Student: The target is a DUF951 domain-containing protein from Bacillota, possibly just one domain of it: MLVRYEVGDIVKMKKSHPCGSDRWEITRTGIDFGLKCIGCGRYVLVPRPKFEKAVKEIVEHKAT

The starting antibody Fv is: VH: QVQLVQSGAEVKKPGASVKVSCKASGYTFTDFLMNWVRQAPRQGLEWMGMIIPIFGTTRYAQKFKDRVTMTRDTSTSTVYMELSSLRSEDTAVYYCARILYPDDDDDDEDYWGQGTLVTVSS VL: DIVMTQTPLSLSVTPGQPASISCRSSESLLALFYKQLLYWYLHKPGQPPQLLIYLASTRDSGVPDRFSGSGSGTDFTLKISRVEAEDVGVYYCMQIAKAPSTFGGGTKVEIK

Predicted starting complex, target first:
């Protein structure tokens, strides 16, 4: 089962960032994912396997 | 060079309020959380709360929730912590801190203000 | 709130001898992206707290390699392989995994 993640998607993570938010915007896809925390704006770059294990669900798809 | 510079020592009577400032420089103020931590004499370190400067959102420890207000002024890169209904137990050194949270490609460090002594005495 | 329990409450150490400080949390500190959000601080009188170890085991820049951190989940340890006079102070573990952030009760380290 293949989940397609796109730049601009908003995901909910299984755990919160220290700022209290669990919502992240995908800014980059591929082998590594770029993610921006909605609650505080912090950016991380995370290997795809770690990202996929951390995601609870996609809560919003961005229209292009 | 990152600096956190706090306002000077204060002496207050029980029941008063105190407002401590923390001026940040050397980095993009809105990119990082700001924490407040205190230490009373012969006591441990105690986290009071934090503010997210870009949005002004706050989270407070339950102990202080009804008495603490944290605000910021983005035009001066300054955070404020106001503690009301002061008691003698609130005598402490109060610190602002940008606590390190390393991201994979981010070069983050731990920064603390110099501390502000607040003395509450009758 | 996550309760952080430190042991021992104090240590009196002969110079050059090892020291070990335990920190136990009431909940797992394993956070987003597998980060162990456990930090160790040294607090000396008249100075702000000094970060020694972050993410349970990573030394902060400029911290001597005689300091090491280990552990995961709920059990964490700070070790000083050879205690020096400059290491005197109160050591605190802290978690930032879940608000409110919380500190351990502290461990006072003195030279015998």
């Amino acid at each position: 089962m293949l989940v397609r993640y796109e730049v601009g998607d908003i995901v909910k993570m299984k755990k919160s960032h220290p700022c209290g938010s669990d919502r992240w915007e995908i800014t980059r896809t591929g082998i590594d994912f770029g993610l921006k925390c909605i609650g505080c704006g912090r950016y991380v770059l995370v290997p795809r396997p770690k990202f996929e294990k951390a995601v609870k669900e996609i809560v919003e798809h961005k229209a292009t | 060079q990152v600096q956190l510079v706090q306002s000077g020592a204060e002496v207050k009577k029980p029941g008063a309020s105190v407002k401590v400032s923390c001026k940040a420089s050397g980095y993009t103020f809105t990119d990082f959380l700001m924490n407040w931590v205190r230490q009373a004499p012969r006591q441990g370190l105690e986290w009071m709360g934090m503010i997210i400067p870009i949005f002004g959102t706050t989270r407070y420890a339950q102990k202080f929730k009804d008495r603490v207000t944290m605000t910021r002024d983005t035009s001066t890169s300054t955070v404020y912590m106001e503690l009301s209904s002061l008691r003698s137990e609130d005598t402490a050194v109060y610190y602002c801190a940008r606590i390190l949270y390393p991201d994979d490609d981010d070069d983050d460090e731990d920064y603390w203000g110099q501390g502000t002594l607040v003395t509450v005495s009758s | 709130d996550i309760v952080m329990t430190q042991t021992p409450l104090s240590l009196s150490v002969t110079p050059g001898q090892p020291a070990s400080i335990s920190c136990r949390s009431s909940e797992s500190l394993l956070a987003l992206f597998y980060k162990q959000l456990l930090y160790w601080y040294l607090h000396k009188p008249g100075q702000p707290p000094q970060l020694l170890i972050y993410l349970a085991s990573t030394r902060d820049s400029g911290v001597p390699d005689r300091f090491s951190g280990s552990g995961s989940g709920t059990d964490f340890t700070l070790k000083i392989s050879r205690v020096e006079a400059e290491d005197v102070g109160v050591y605190y573990c802290m978690q930032i995994a879940k608000a409110p952030s919380t500190f351990g009760g502290g461990t006072k380290v003195e030279i015998k």

How does it sit?

Tutor: All structures and binding outcomes here are computed, not measured. Numbering is sequential along each chain; residues marked VH or VL are the antibody's, the rest the target's. VH covers the loops around Cys19 and Cys40 and forms salt bridges with Arg42. VL Leu32 and VL Phe33, in CDR-L1, lie against a hydrophobic patch around Met13.

Student: The first candidate is VH D104Y/D105S/D106E, replacing CDR-H3 aspartates that lack steady contacts. What happens?

Tutor: Predicted affinity hardly changes, so the start remains the current lead. VH Tyr104 reaches Leu45, Val46, Pro47 and Lys50, VH Ser105 meets Leu45, and VH Glu106 pairs with Arg42, all without evident benefit.

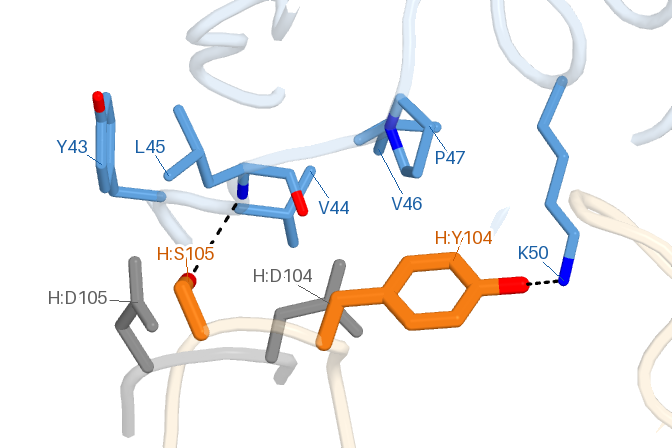
VH D104Y/D105S near Leu45, Val46, Pro47 and Lys50, with old side chains gray, new ones orange and target residues blue. Throughout, dashed lines are the polar contacts of just the one model drawn; the text follows the consensus of the predictions, so the two can differ.

Student: VL Phe33 touches Met13, Leu35, Val44, Val46 and Ala54. What about VL F33I?

Tutor: Predicted affinity falls sharply, and no reliable pose emerges. Isoleucine is hydrophobic too, but probably cannot cover the patch as the ring does.

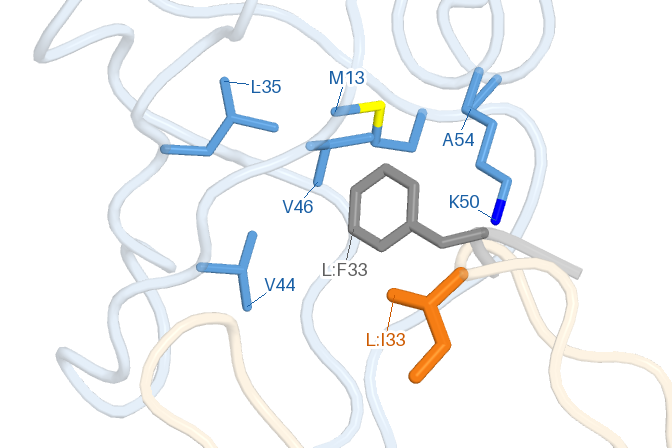
VL F33I, overlaid on the earlier pose, among Met13, Leu35, Val44 and Val46.

Student: And VH D105V, where the aspartate has no regular partner?

Tutor: It is predicted to bind about equally and is set aside. VH Val105 rests against Tyr43, perhaps too peripheral a contact to matter.

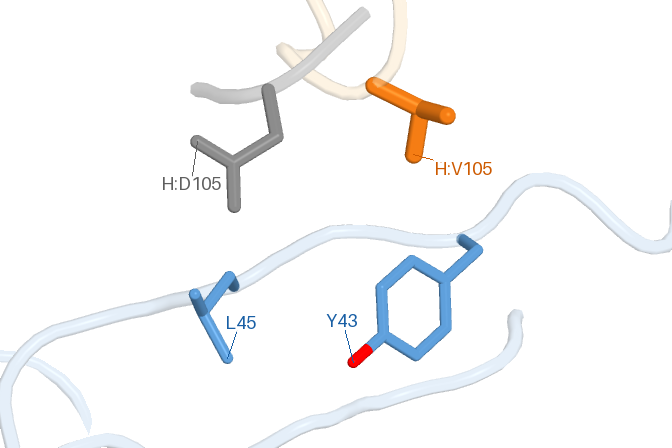
VH D105V beside Tyr43 and Leu45.

Student: Next comes VH D106F with VL L32M/F33V. VH Asp106 lacks steady contacts, VL Leu32 touches Met13 and Trp24, and VL Phe33 covers the hydrophobic patch.

Tutor: This candidate is predicted to bind far worse and cannot be placed with confidence. Losing the VL Phe33 ring is a likely cause, though the other replacements may contribute.

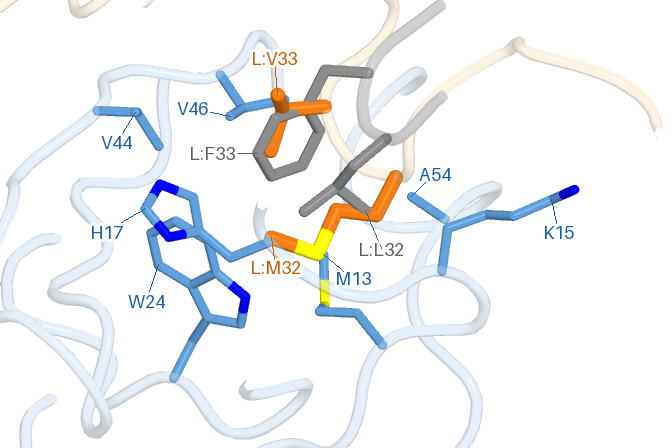
VL L32M/F33V with Met13, Trp24, Val44 and Val46.

Student: VL Ala31 only grazes Lys15. What does VL A31G do?

Tutor: Predicted affinity increases, making this the current lead. The glycine still just brushes Lys15, while VL Phe33 adds contact with Lys50 and VH Phe55 with Cys40. Both additions also accompany the neutral VH D105V, so they hardly explain the gain. Glycine's backbone freedom may let CDR-L1 settle better.

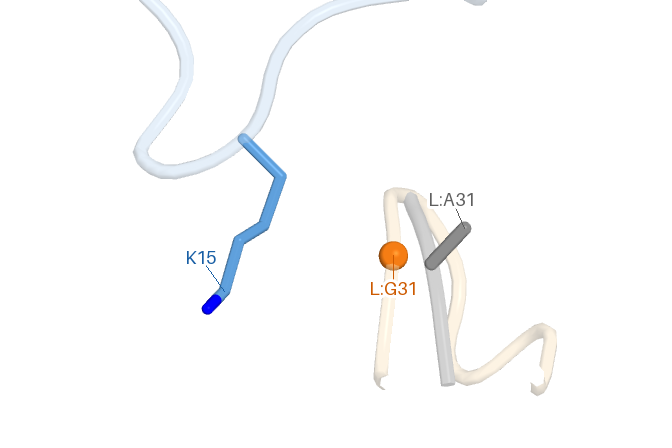
VL A31G beside Lys15.

Student: How about VH L33Y, in CDR-H1, where leucine lies against Cys19?

Tutor: Predicted affinity decreases. The tyrosine keeps Cys19, reaches Cys40 and hydrogen-bonds to His17, so the contacts don't account for the loss. Its bulk may fit poorly against these loops.

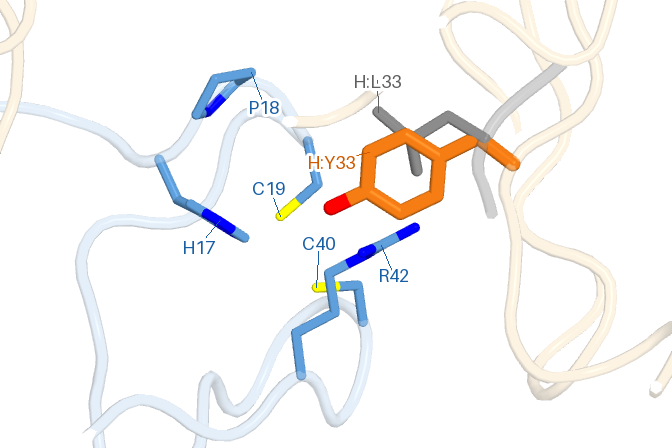
VH L33Y near His17, Cys19 and Cys40.

Student: VL Tyr34 now lies along Lys50 and Lys53, hydrogen-bonding to the latter. What follows from VL Y34D?

Tutor: A rise in predicted affinity, and this becomes the current lead. VL Asp34 forms a salt bridge with Lys53, and VL Leu32 gains contact with Lys15. A negative charge apparently suits this lysine-bearing helix better than a ring.

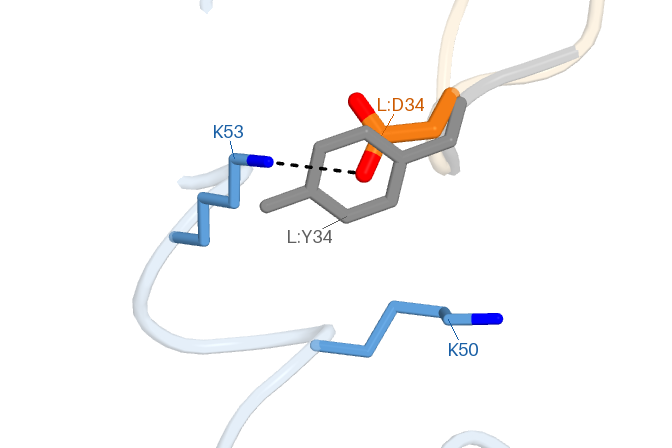
VL Y34D beside Lys50 and Lys53.

Student: Next door, VL Phe33 contacts Met13, Leu35, Val46, Lys50 and Ala54. How does VL F33D fare?

Tutor: It is predicted to bind much worse, with no dependable pose. Despite the nearby lysine, this site is mostly nonpolar, and burying a carboxylate there is probably costly.

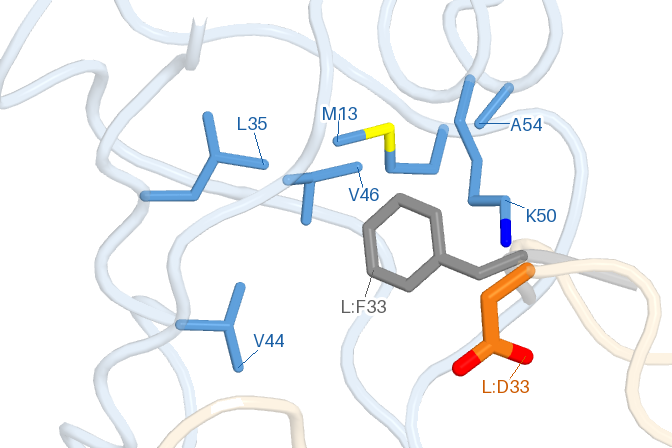
VL F33D, overlaid on the earlier pose, among Met13, Leu35, Val46 and Lys50.

Student: What about VL G31L, replacing the glycine that skims Lys15?

Tutor: Predicted affinity falls steeply. The leucine presses against Lys15, but VL Leu32 loses its own contact there, suggesting that the added bulk disturbs the loop.

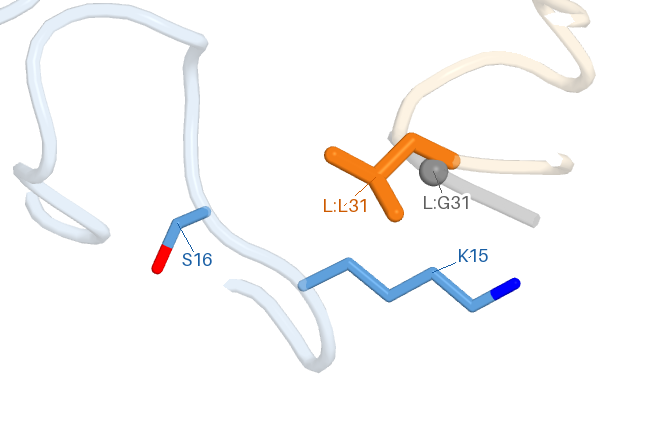
VL G31L near Lys15 and Ser16.

Student: In CDR-H3, VH Tyr101 sits against His17 and Pro18. And VH Y101F?

Tutor: Predicted affinity holds steady, so the tyrosine stays. Phenylalanine keeps both contacts and touches Arg42, implying that the hydroxyl is dispensable.

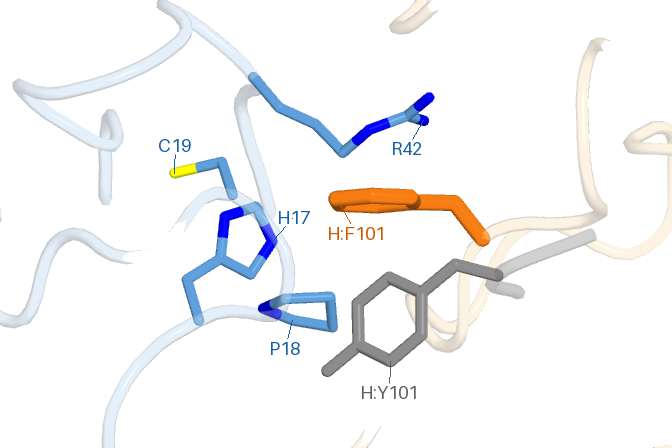
VH Y101F with His17, Pro18 and Arg42.

Student: VH F32Y adds a hydroxyl to a CDR-H1 ring that touches Arg42. What changes?

Tutor: Very little in predicted binding, and the current lead stands. Tyrosine meets Arg42 too, so the shared ring probably supplies the contact.

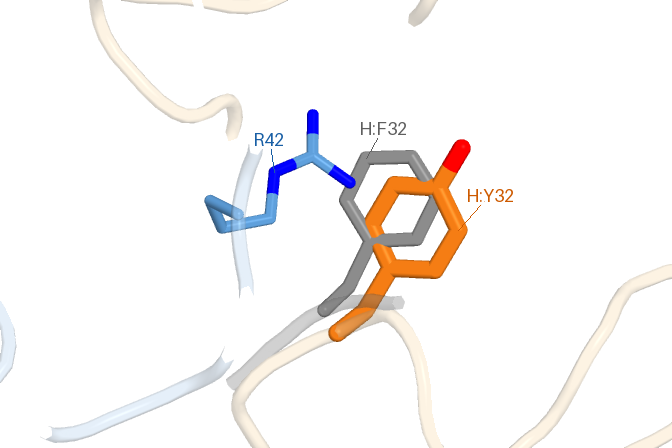
VH F32Y beside Arg42.

Student: Then there is VH D31Y/D103E with VL A99V. VH Asp31 grazes Arg42, VH Asp103 pairs with Arg42 and touches Val44, and VL Ala99 has no steady partner.

Tutor: The combination is predicted to bind better and becomes the current lead. VH Tyr31 lies against Arg42 and makes a backbone hydrogen bond to it. VH Glu103 retains the salt bridge and Val44 contact while touching and hydrogen-bonding to His17. VL Val99 brushes Pro18, Cys19 and Gly20. Glutamate's longer reach may help, but no replacement can be credited individually.

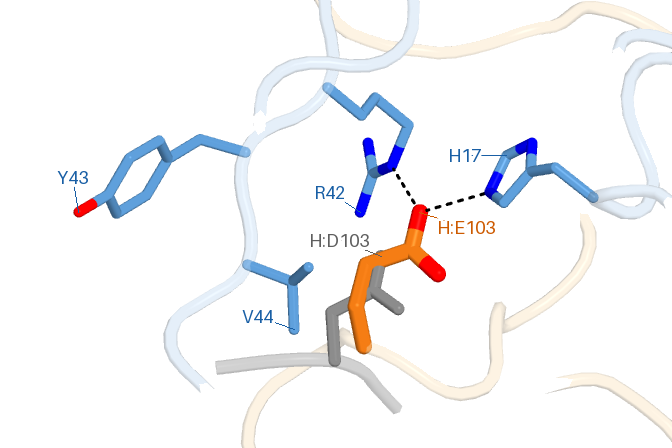
VH D103E among His17, Arg42 and Val44.

Student: What of VH F32E/R59M with VL G31Q? VH Phe32 touches Arg42, VH Arg59 meets Gly20 and hydrogen-bonds to Cys19's backbone, and VL Gly31 skims Lys15.

Tutor: Predicted affinity decreases greatly. VH Glu32 forms a salt bridge with Arg42, VH Met59 touches Cys19 and Gly20 without the hydrogen bond, and VL Gln31 meets Lys15. Meanwhile VH Tyr31 loses Arg42, and VH Pro102 loses Pro18. Bulk at VL position 31 is again suspect, though not isolated here.

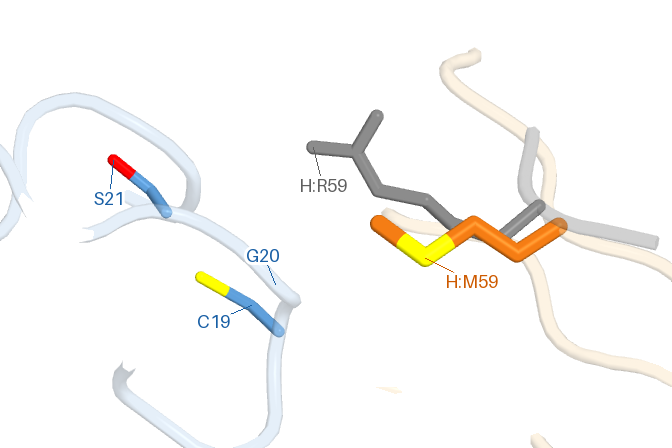
VH R59M near Cys19, Gly20 and Ser21.

Student: Another candidate joins VH E103W with VL D34Y/A97Q. VH Glu103 engages His17, Arg42 and Val44, VL Asp34 pairs with Lys53, and VL Ala97 grazes Ser16.

Tutor: It is predicted to bind far worse. VH Trp103 rests on Pro18 and Val44, VL Tyr34 lies along Lys50 and Lys53, and VL Gln97 brushes Lys15. Removing both acids' salt bridges plausibly hurts, even though VH Asp108 picks up Arg42.

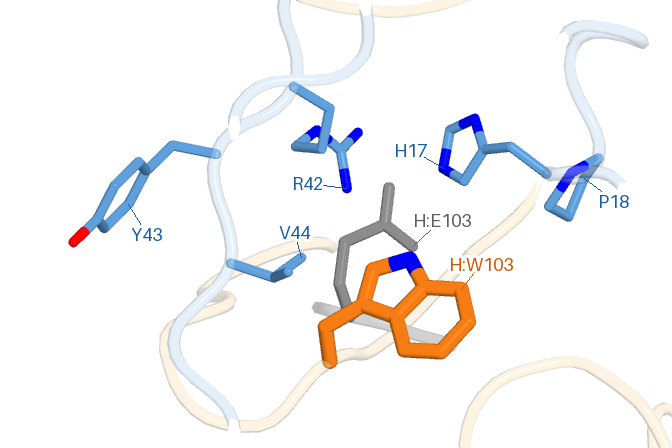
VH E103W among His17, Pro18, Arg42 and Val44.

Student: In CDR-H2, VH Ile54 just reaches Cys40. What does VH I54V do?

Tutor: Predicted affinity stays level, and isoleucine remains. Valine touches Cys40 just as lightly, so the missing carbon probably matters little.

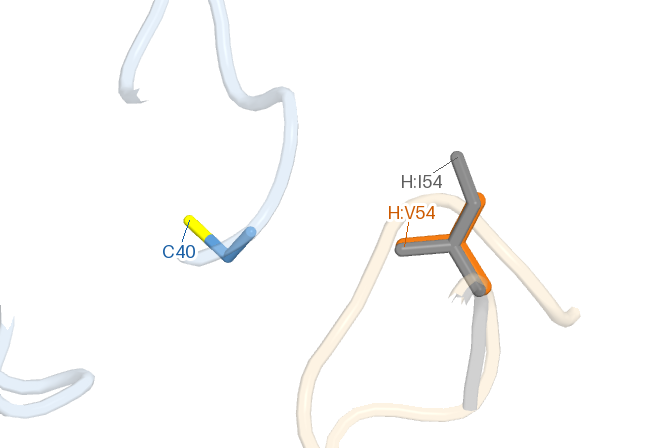
VH I54V beside Cys40.

Student: And VH Y31G, where tyrosine lies against Arg42 and shares a backbone hydrogen bond with it?

Tutor: Predicted binding is similar, so the current lead is unchanged. Glycine loses the packing but keeps the hydrogen bond, suggesting that the ring contributes little.

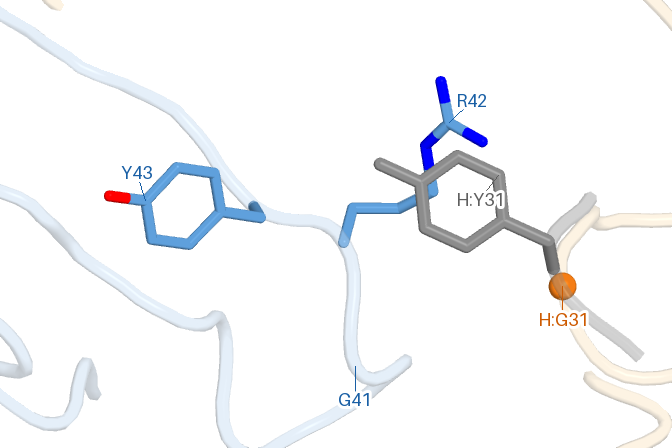
VH Y31G near Gly41, Arg42 and Tyr43.

Student: VL Ile96, in CDR-L3, touches Pro18. How does VL I96F compare?

Tutor: It is predicted to bind about as well and is not kept. Phenylalanine still meets Pro18. VH Leu33 gains Pro18 and VH Ile52 gains Cys19, while VH Pro102 loses Pro18 and VH Asp104 loses a salt bridge to Arg42. These shifts may cancel.

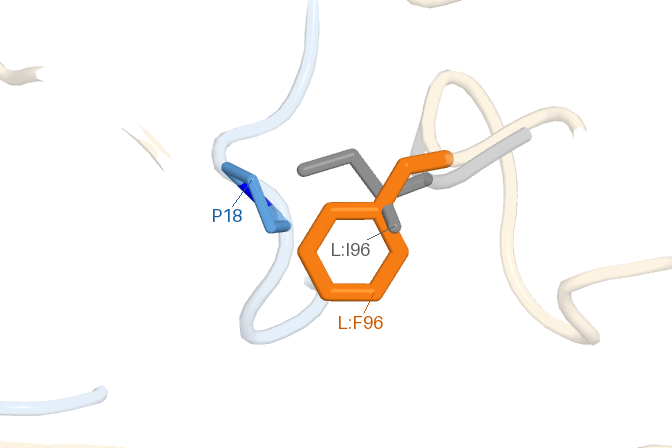
VL I96F beside Pro18.

Student: VL Leu30 makes a backbone hydrogen bond to Lys15. What about VL L30W?

Tutor: Predicted affinity is essentially unchanged, so leucine stays. Tryptophan preserves the bond, as expected when the main chain does the work.

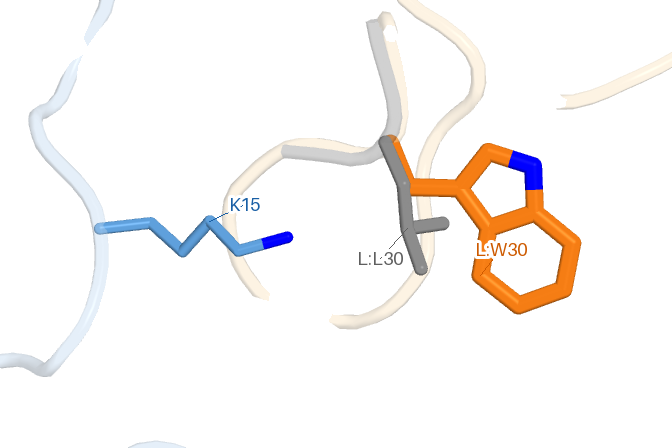
VL L30W beside Lys15.

Student: Which design comes out best overall?

Tutor: The one carrying VH D31Y/D103E and VL A31G/Y34D/A99V. It is predicted to bind far better than the start, with a confidently modelled interface.

Its sequence is: VH: QVQLVQSGAEVKKPGASVKVSCKASGYTFTYFLMNWVRQAPRQGLEWMGMIIPIFGTTRYAQKFKDRVTMTRDTSTSTVYMELSSLRSEDTAVYYCARILYPEDDDDDEDYWGQGTLVTVSS VL: DIVMTQTPLSLSVTPGQPASISCRSSESLLGLFDKQLLYWYLHKPGQPPQLLIYLASTRDSGVPDRFSGSGSGTDFTLKISRVEAEDVGVYYCMQIAKVPSTFGGGTKVEIK

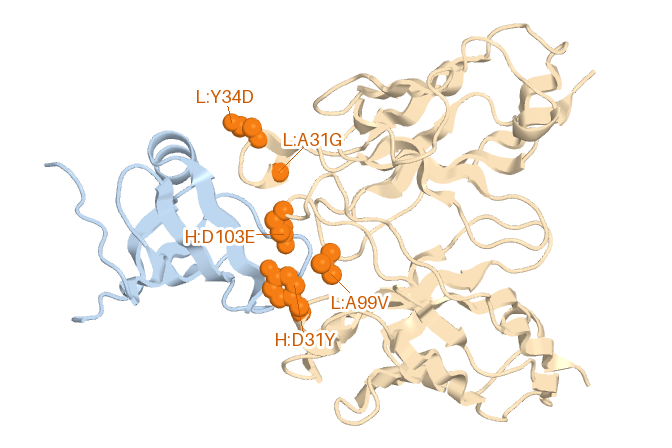
The whole final complex, target pale blue and antibody pale orange, with side chains that differ from the start as orange spheres.

Student: So what does this target want from a binder?

Tutor: In CDR-L1, the predictions favor the aromatic VL Phe33 on the patch formed by Met13, Leu35, Val44 and Val46, with hydrophobic VL Leu32 alongside, tiny VL Gly31 near Lys15, and acidic VL Asp34 facing Lys53. In VH, the favored design surrounds Arg42 with rings and acids, including VH Glu103, which also reaches His17, and sets the modestly sized VH Leu33 against Cys19.

They disfavor smaller or charged replacements for VL Phe33, bulk at VL position 31, tyrosine at VH position 33, and probably trading the salt-bridging acids for aromatics. Positions that use their backbone, such as VL 30 and VH 31, appear tolerant, and extra contacts alone do not ensure higher predicted affinity.